Designing an antibody Fv against a Planctomycetota periplasmic protein

We start with an antibody Fv that sits across a helix, a strand and the C-terminal loop of a periplasmic protein from Planctomycetota. Nobody has measured binding here; every structure and outcome is a computed prediction.

Here is the target, possibly one domain of the full protein: MPLFDATLAERVGSAIQTNPYLSGRTLRFEAHEGRITLNGVVASYFQKQMAQEVLKRVEGVEQIENQLEVSWC

And here is the starting design: VH: EVQLVQSGAEVKKPGASVKVSCKASGYTSTNAVMHWVRQAPGQGLEWIGGISPSSGYTFYRRKFQGRVTMTADTSTSTVYMELSSLRSEDTAVYYCARETSTTVSSLFYWGQGTLVTVSS VL: DVQVTQSPSSLSASVGDRVTITCRSSQSLLLLPFFNDLSWYLHKPGKAPQLLIYEVSNRASGVPDRFSGSGSGTDFTLTISSLQPEDFATYYCQQFFKDQATFGQGTKVEIK

Folding the sequences together gives this model.
């Protein structure tokens, strides 16, 4: 696996904490060079899509592997 | 590579139900949503709904709410779409289609289609 | 429901022509300032549909670079820069807005 990217991870973590579509969710991620792997559970298909699209705009993100599970909360 | 194989053609009478299966093979994530789309003769494509196989979460096009039920059996990598109270306008080819982990809501993999004919 | 309407319903063109198909939605599809969930599909009789373009302008894997998409808000365009014999098909735009999707009525591209 590529080396862990701490600076990218800080930017992604900040984006999750400050975004109204993502805040209040327990999302886990790993950042490896431009690649974000996103895990966790979201309550709707819309939230799964928005988690991906918001994080794609974070500086340094080149690709997201979206492994979020959609499940009723 | 993902392959989706659907059940065979069906002939039904008005008022009956039909249940179409879609089996995934190759590597598939149970977190990826499976969608269903149909095309009636001489008509365009029509989205029906989707299911997350791992959780059983479903969301349906409003016009089908109450007539469609989607289920999944993760032990066989198969999803099902059941349409009830069939009418002649439900005659169509029904496709299952699957998104990838990088293209949420975009349907990259498709089954071969299942013809359902509703006739009196 | 958000409705999408394609134009034209059909067209005839020759190999090598530039073809443009438009898709207009009944309301803005913007979910974020830079994101619209609009896709384009190709469909031939007897075959499953094929994804060409997702999120307005991204080509799906394996799609030739003669296909391109553009647009924002309510107006979207699929362009085939140089029509090839295998491009004879019906083309559909699809919008996905929140938990609901609709397809346009389709544009049949016939080769003269």

Heavy and light chain residues carry H: and L:, while unprefixed residues are the target's. Numbering runs sequentially along each chain, with no antibody scheme.

Tyr45 lies at the center, surrounded by H:Val33, H:His35, H:Phe59, H:Glu99, H:Val104, H:Ser105 and L:Phe96. CDR-H3 also pairs with the strand at Asn66, CDR-H2 covers Glu69 through Trp72, and CDR-L1 follows the helix. Each candidate is made from the best design so far, the parent, and compared with it.

Candidate 1. We begin with L:D37L/L:D99M. L:Asp37 hydrogen-bonds to Gln49, and L:Asp99 to the Phe46 backbone. For this variant, the predicted binding affinity declines sharply. No reliable pose emerges, but neither hydrophobic replacement can make those polar bonds well, which may be the cost.

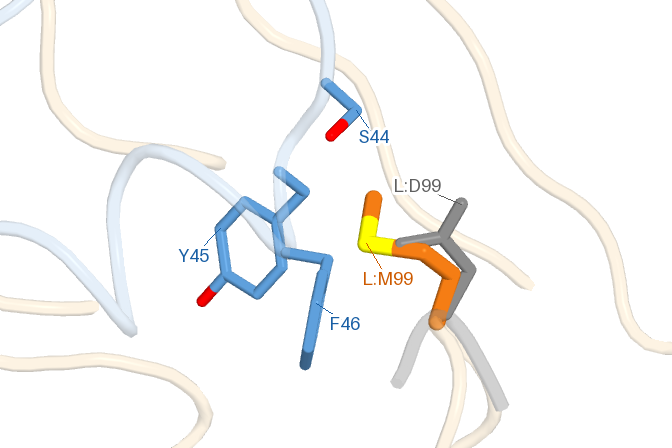
L:D99M overlaid on the parent's pose near Tyr45 and Phe46, with the old side chain gray, the new one orange and target residues blue. These views use one predicted model apiece and draw its polar contacts as dashes; the text follows the consensus of the predictions, so the two can differ.

Candidate 2. Next comes H:S101I/L:D99G. H:Ser101 hydrogen-bonds to Glu65 and pairs backbones with Asn66, while L:Asp99 holds the Phe46 backbone. Predicted affinity goes far down. The binder's placement is uncertain; both polar side chains are gone, and we cannot tell which substitution matters more.

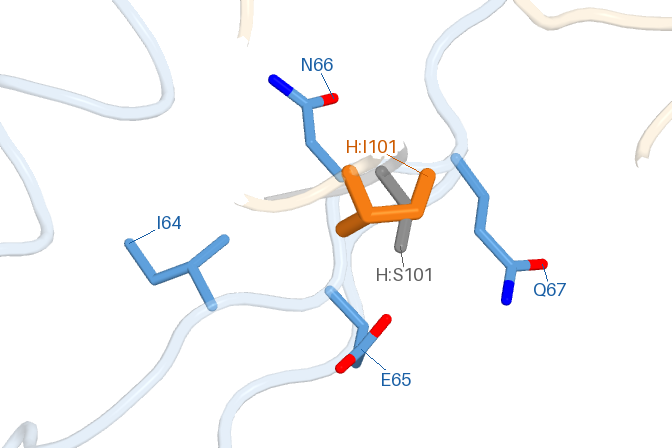
H:S101I overlaid on the parent's pose, beside Glu65, Asn66 and Gln67.

Candidate 3. Now take H:V104Y/H:S105W/L:F35R. H:Val104 nestles among Tyr45, Gln49, Gln52 and Asn66, H:Ser105 touches Tyr45, and L:Phe35 covers Gln49 and Glu53. Our calculations indicate that the set strongly disfavors complex formation. No convincing complex results, perhaps because two large rings overfill the space beside Tyr45.

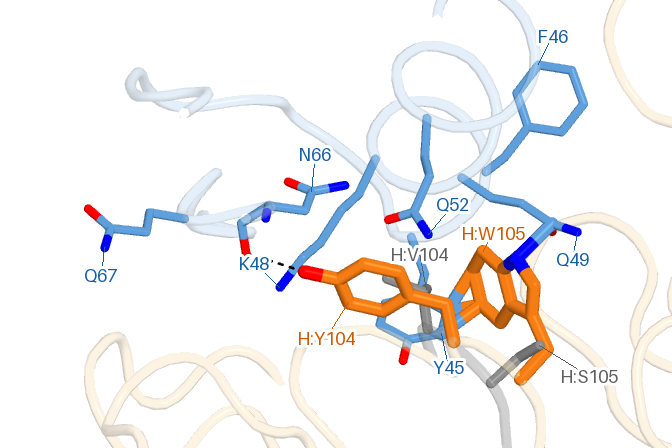
H:V104Y/H:S105W with Tyr45, Gln49, Gln52 and Asn66.

Candidate 4. H:Y57Q/H:V104L/L:D37Q changes the same valine, the aspartate bonded to Gln49, and a tyrosine lying against Ser44, Val70, Ser71 and Trp72. The computed affinity declines. H:Gln57 hydrogen-bonds to Trp72 but leaves Ser44 and Ser71, H:Leu104 trades Tyr45 for Lys48, and L:Gln37 only grazes the helix. The lost contacts probably outweigh the new ones.

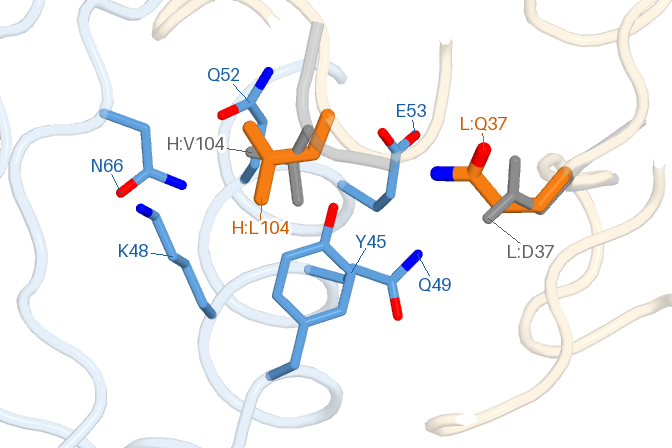
H:V104L/L:D37Q with Tyr45, Lys48, Gln49 and Glu53.

Candidate 5. H:S105R/L:F96S replaces two residues that both rest against Tyr45. Predicted affinity goes down steeply. Without a dependable pose, we can only suspect that arginine crowds one side of Tyr45 while serine uncovers another.

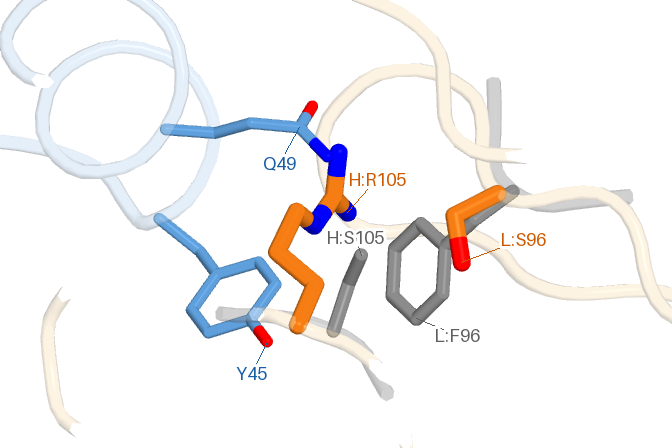
H:S105R/L:F96S overlaid on the parent's pose, with Tyr45 and Gln49.

Candidate 6. Consider H:S55L/H:V104Q. H:Ser55 fits against Glu69 and Ser71 and bonds to the Val70 backbone; H:Val104 sits between helix and strand. Our calculations indicate that the pair heavily disfavors binding. The binder finds no clear position. Leucine lacks the bonding hydroxyl and glutamine is longer and more polar than valine, so either could be responsible.

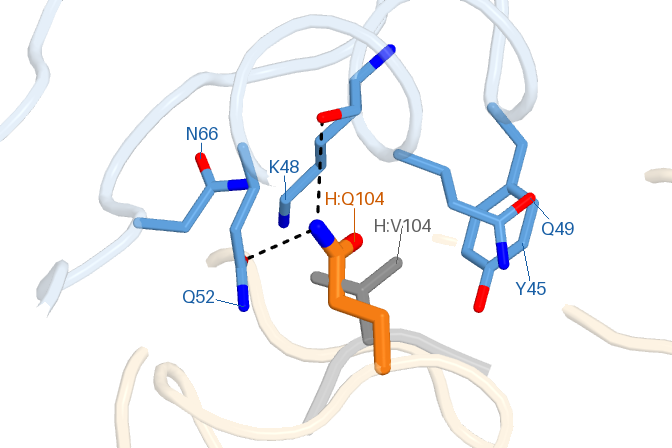
H:V104Q with Tyr45, Gln49, Gln52 and Asn66.

Candidate 7. We turn to H:T102L/L:F96Q. H:Thr102 touches Gln63 and bonds through its backbone to Gln52, while L:Phe96 leans on Tyr45. The modelled affinity holds about steady, and we keep the parent. H:Leu102 lies against Gln63 and Glu65, and L:Gln96 hydrogen-bonds to Gln49. These gains may offset thinner packing around Tyr45 and the lost bond from H:Ser101 to Glu65.

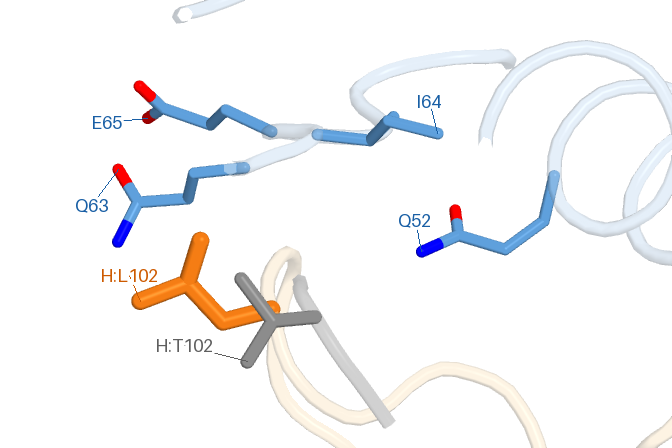
H:T102L with Gln52, Gln63 and Glu65.

Candidate 8. H:Y57A/L:D99Y replaces the ring covering Val70 through Trp72 and the aspartate bonded to Phe46. Predicted affinity goes down by a wide margin. The pose is unresolved. Alanine presumably leaves the loop bare, though all three candidates lacking L:Asp99 have fared badly, so that loss may count too.

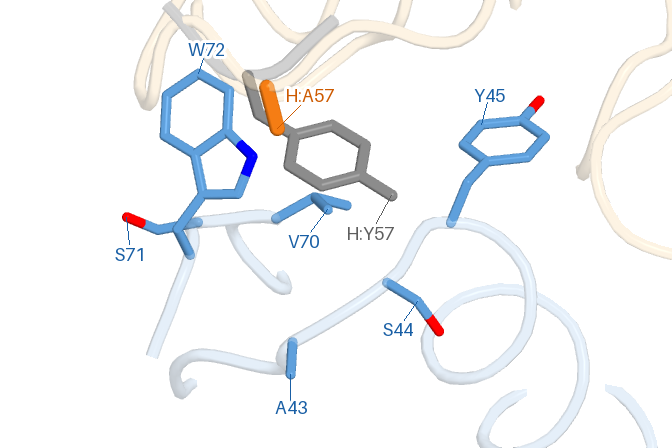
H:Y57A overlaid on the parent's pose, near Ser44, Val70, Ser71 and Trp72.

Candidate 9. Here is H:S54T/H:S105I/L:K98Q. H:Ser54 bonds to Glu69, H:Ser105 holds Tyr45 through packing and a backbone hydrogen bond, and L:Lys98 touches Phe46. Our calculations indicate that the combination disfavors complex formation. L:Gln98 still meets Phe46, but H:Thr54 lets go, H:Ile105 merely brushes Gln49, and H:Val104 loses Tyr45 and Gln49. Branched isoleucine may push this part of CDR-H3 off the helix.

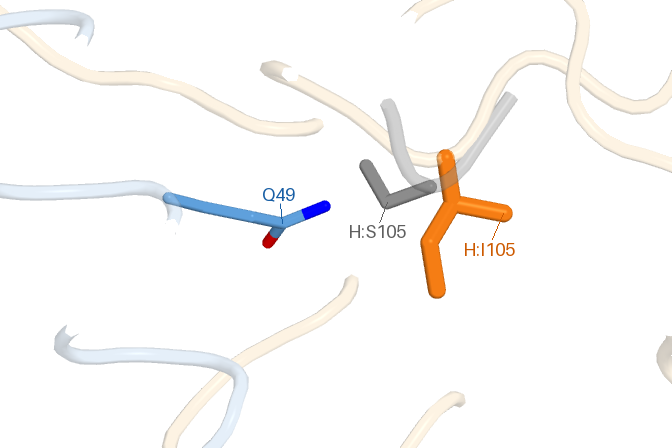
H:S105I beside Gln49, with the parent overlaid on the new pose.

Candidate 10. Now for H:S101Y/L:D37K. H:Ser101 bonds to Glu65 and Asn66, and L:Asp37 to Gln49. For this variant, the predicted binding affinity improves, and it becomes the parent. H:Tyr101 keeps the backbone pairing and spreads over Glu65, Asn66 and Gln67. L:Lys37 runs along Gln49 to form a salt bridge with Glu53, and the L:Lys98 backbone gains a bond to Gln49. A flat ring plausibly suits the strand's surface, while lysine may ease the repulsion between Glu53 and nearby L:Glu55. We cannot divide the credit.

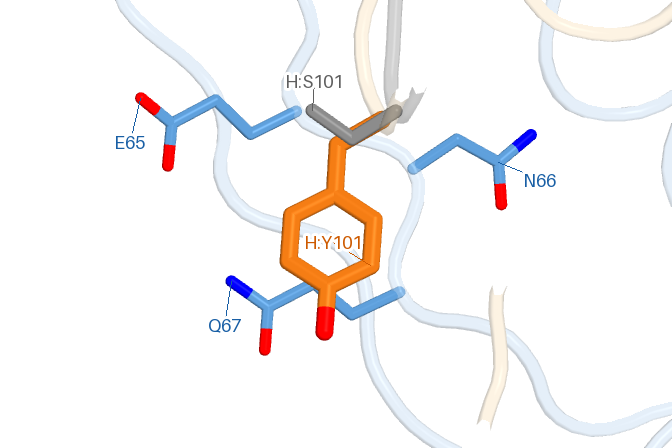
H:S101Y with Glu65, Asn66 and Gln67.

Candidate 11. Next is L:F35L/L:F96Y. In the new parent, L:Phe35 spans Phe46, Gln49, Met50 and Glu53, and L:Phe96 touches Tyr45. Predicted affinity goes down. L:Tyr96 keeps Tyr45 and adds Gln49, but L:Leu35 makes no lasting contact. Leucine probably lacks the breadth to cover this face of the helix.

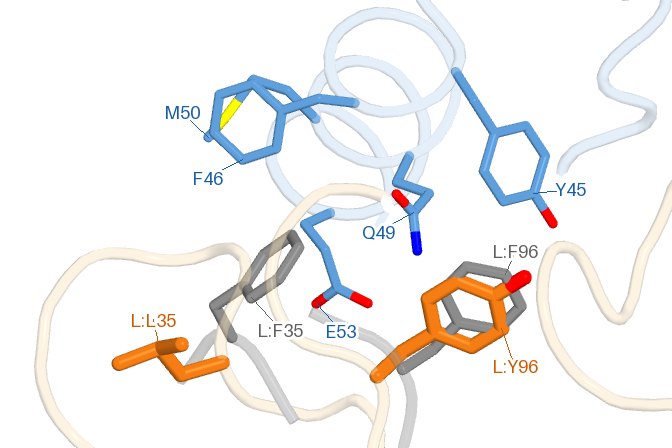
L:F35L/L:F96Y with Tyr45, Phe46, Gln49, Met50 and Glu53.

Candidate 12. H:S54N/H:Y57I/H:T58L takes us to CDR-H2. H:Ser54 bonds to Glu69, H:Tyr57 reaches from Ser44 to Trp72, and H:Thr58 skims Trp72. Our calculations indicate that these substitutions strongly disfavor binding. H:Asn54 touches Glu69 without bonding, H:Ile57 misses Ser44, H:Leu58 is disengaged, and H:His35 loses its bond to Tyr45. The reshaped loop may disturb the center of the interface.

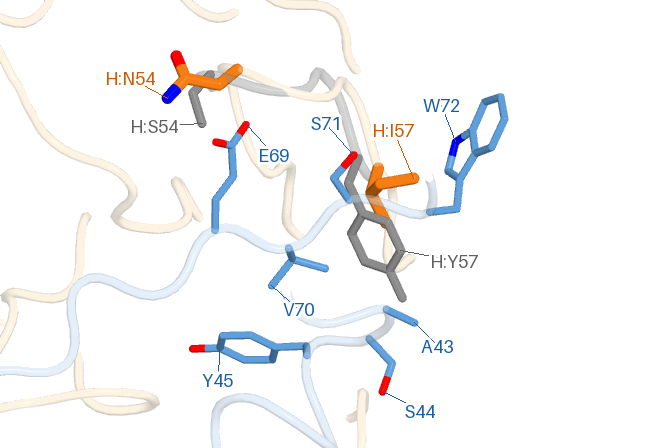
H:S54N/H:Y57I with Ser44, Glu69, Val70 and Trp72.

Candidate 13. Take H:S55K/H:E99W/L:K98L. H:Ser55 bonds to Val70, H:Glu99 bonds to Tyr45 and pairs with the charge of Lys48, and L:Lys98 meets Phe46 and Gln49. The computed affinity declines severely. There is no trustworthy pose, but replacing a central salt bridge with bulky tryptophan is one plausible cause.

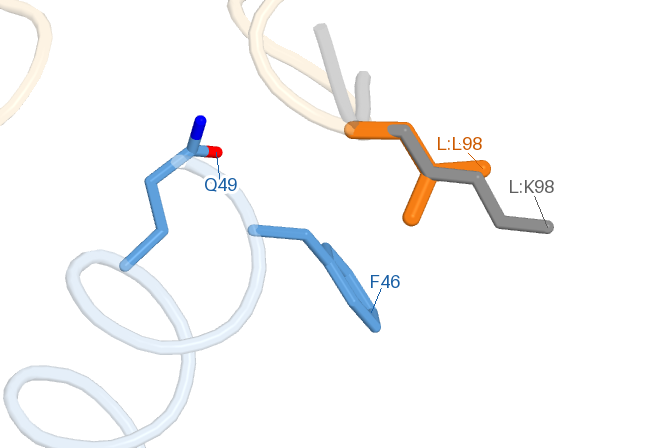
L:K98L overlaid on the parent's pose, with Phe46 and Gln49.

Candidate 14. We move to H:V33L/H:S105M. H:Val33 touches Tyr45, while H:Ser105 now bonds to it through both backbone and hydroxyl and rests on Gln49. Predicted affinity goes down sharply. Both new residues contact Tyr45, but the hydroxyl bond disappears, as does the salt bridge from H:Glu99 to Lys48. The added bulk seems to displace neighboring contacts.

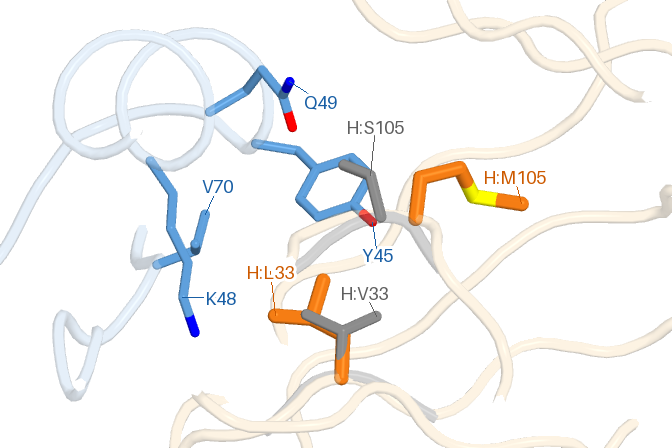
H:V33L/H:S105M with Tyr45, Lys48 and Gln49.

Candidate 15. Consider H:N31G/H:G56P/L:F96Y. H:Asn31 bonds to Lys48 and Gln67 and touches Glu69, H:Gly56 grazes Trp72, and L:Phe96 meets Tyr45. Our calculations indicate that the set disfavors complex formation. H:Gly31 retains only its backbone bond to Lys48, H:Pro56 has no stable partner, and L:Tyr96 again adds Gln49. Losing the asparagine's contacts is a likely cost, although L:Tyr96 has now appeared in two losing candidates.

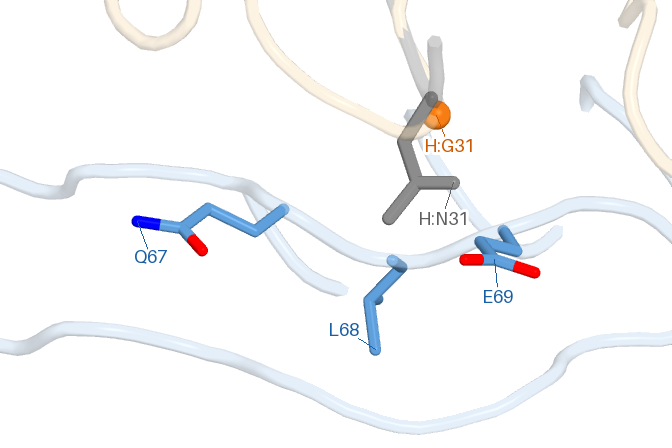
H:N31G with Gln67, Leu68 and Glu69.

Candidate 16. H:V104W/H:S105L/L:K37N changes two neighbors of Tyr45 and the lysine paired with Glu53. The modelled affinity declines greatly. No well-defined complex appears. Crowding at Tyr45 would fit the earlier candidates, and neutral asparagine cannot form the salt bridge.

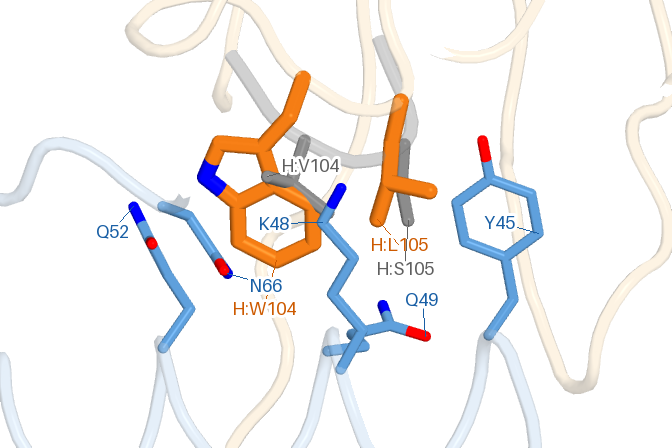
H:V104W/H:S105L with Tyr45, Lys48, Gln49 and Asn66.

Candidate 17. Now take H:N31R/H:Y101H/L:L29D. H:Asn31 meets Lys48, Gln67 and Glu69, H:Tyr101 covers Glu65 through Gln67, and L:Leu29 has no consistent contact. Predicted affinity goes up, and we keep all three substitutions. H:Arg31 preserves the asparagine's contacts, H:His101 keeps the tyrosine's and adds a hydrogen bond to the Asn66 backbone, and L:Leu32 gains Phe46. L:Asp29 stays off the target. The extra bond may help, as may a positive charge near Glu69, but neither is tested alone.

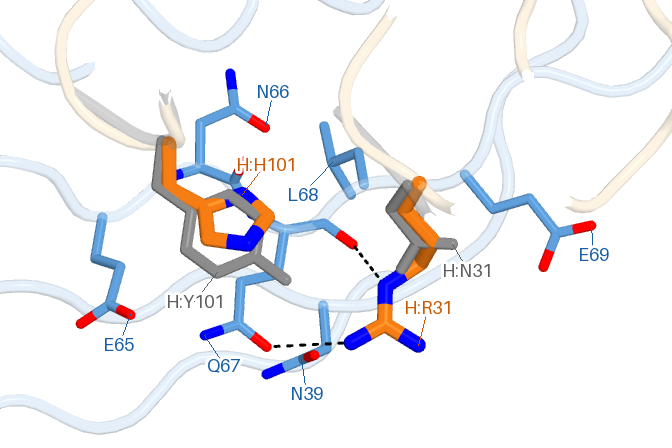
H:N31R/H:Y101H with Glu65, Asn66, Gln67 and Glu69.

The best design overall is candidate 17, which carries H:N31R/H:S101H/L:L29D/L:D37K relative to the start. It is predicted to bind better than the starting design, with moderate confidence in the modelled interface.

Here is its sequence: VH: EVQLVQSGAEVKKPGASVKVSCKASGYTSTRAVMHWVRQAPGQGLEWIGGISPSSGYTFYRRKFQGRVTMTADTSTSTVYMELSSLRSEDTAVYYCARETHTTVSSLFYWGQGTLVTVSS VL: DVQVTQSPSSLSASVGDRVTITCRSSQSDLLLPFFNKLSWYLHKPGKAPQLLIYEVSNRASGVPDRFSGSGSGTDFTLTISSLQPEDFATYYCQQFFKDQATFGQGTKVEIK

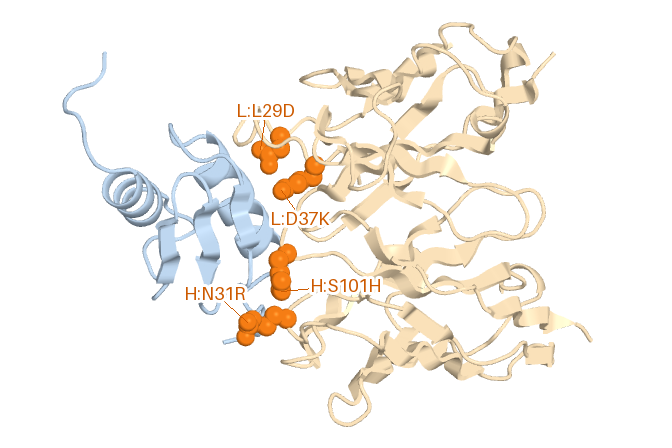
The whole final complex, with the target pale blue, the binder pale orange and side chains that differ from the start as orange spheres.

So what does this target want? Substitutions always came in groups, so each preference is an inference. The predictions favor a ring at H:101, tyrosine or histidine, lying along Glu65 to Gln67 while the backbone pairs with Asn66. They favor lysine at L:37 to meet Glu53, and asparagine or arginine at H:31 to reach Gln67 and Glu69.

Around Tyr45, they favor compact H:Val33, H:Val104 and H:Ser105, with acidic H:Glu99 linking Tyr45 and Lys48. On the flanks, they favor broad aromatics, H:Tyr57 on the loop and L:Phe35 on the helix, and short polar residues, H:Ser55 and L:Asp99, bonding to the target's backbone. They argue against giving up those rings and bonds, and most consistently against enlarging H:104 or H:105: every candidate that does so is predicted to bind less well.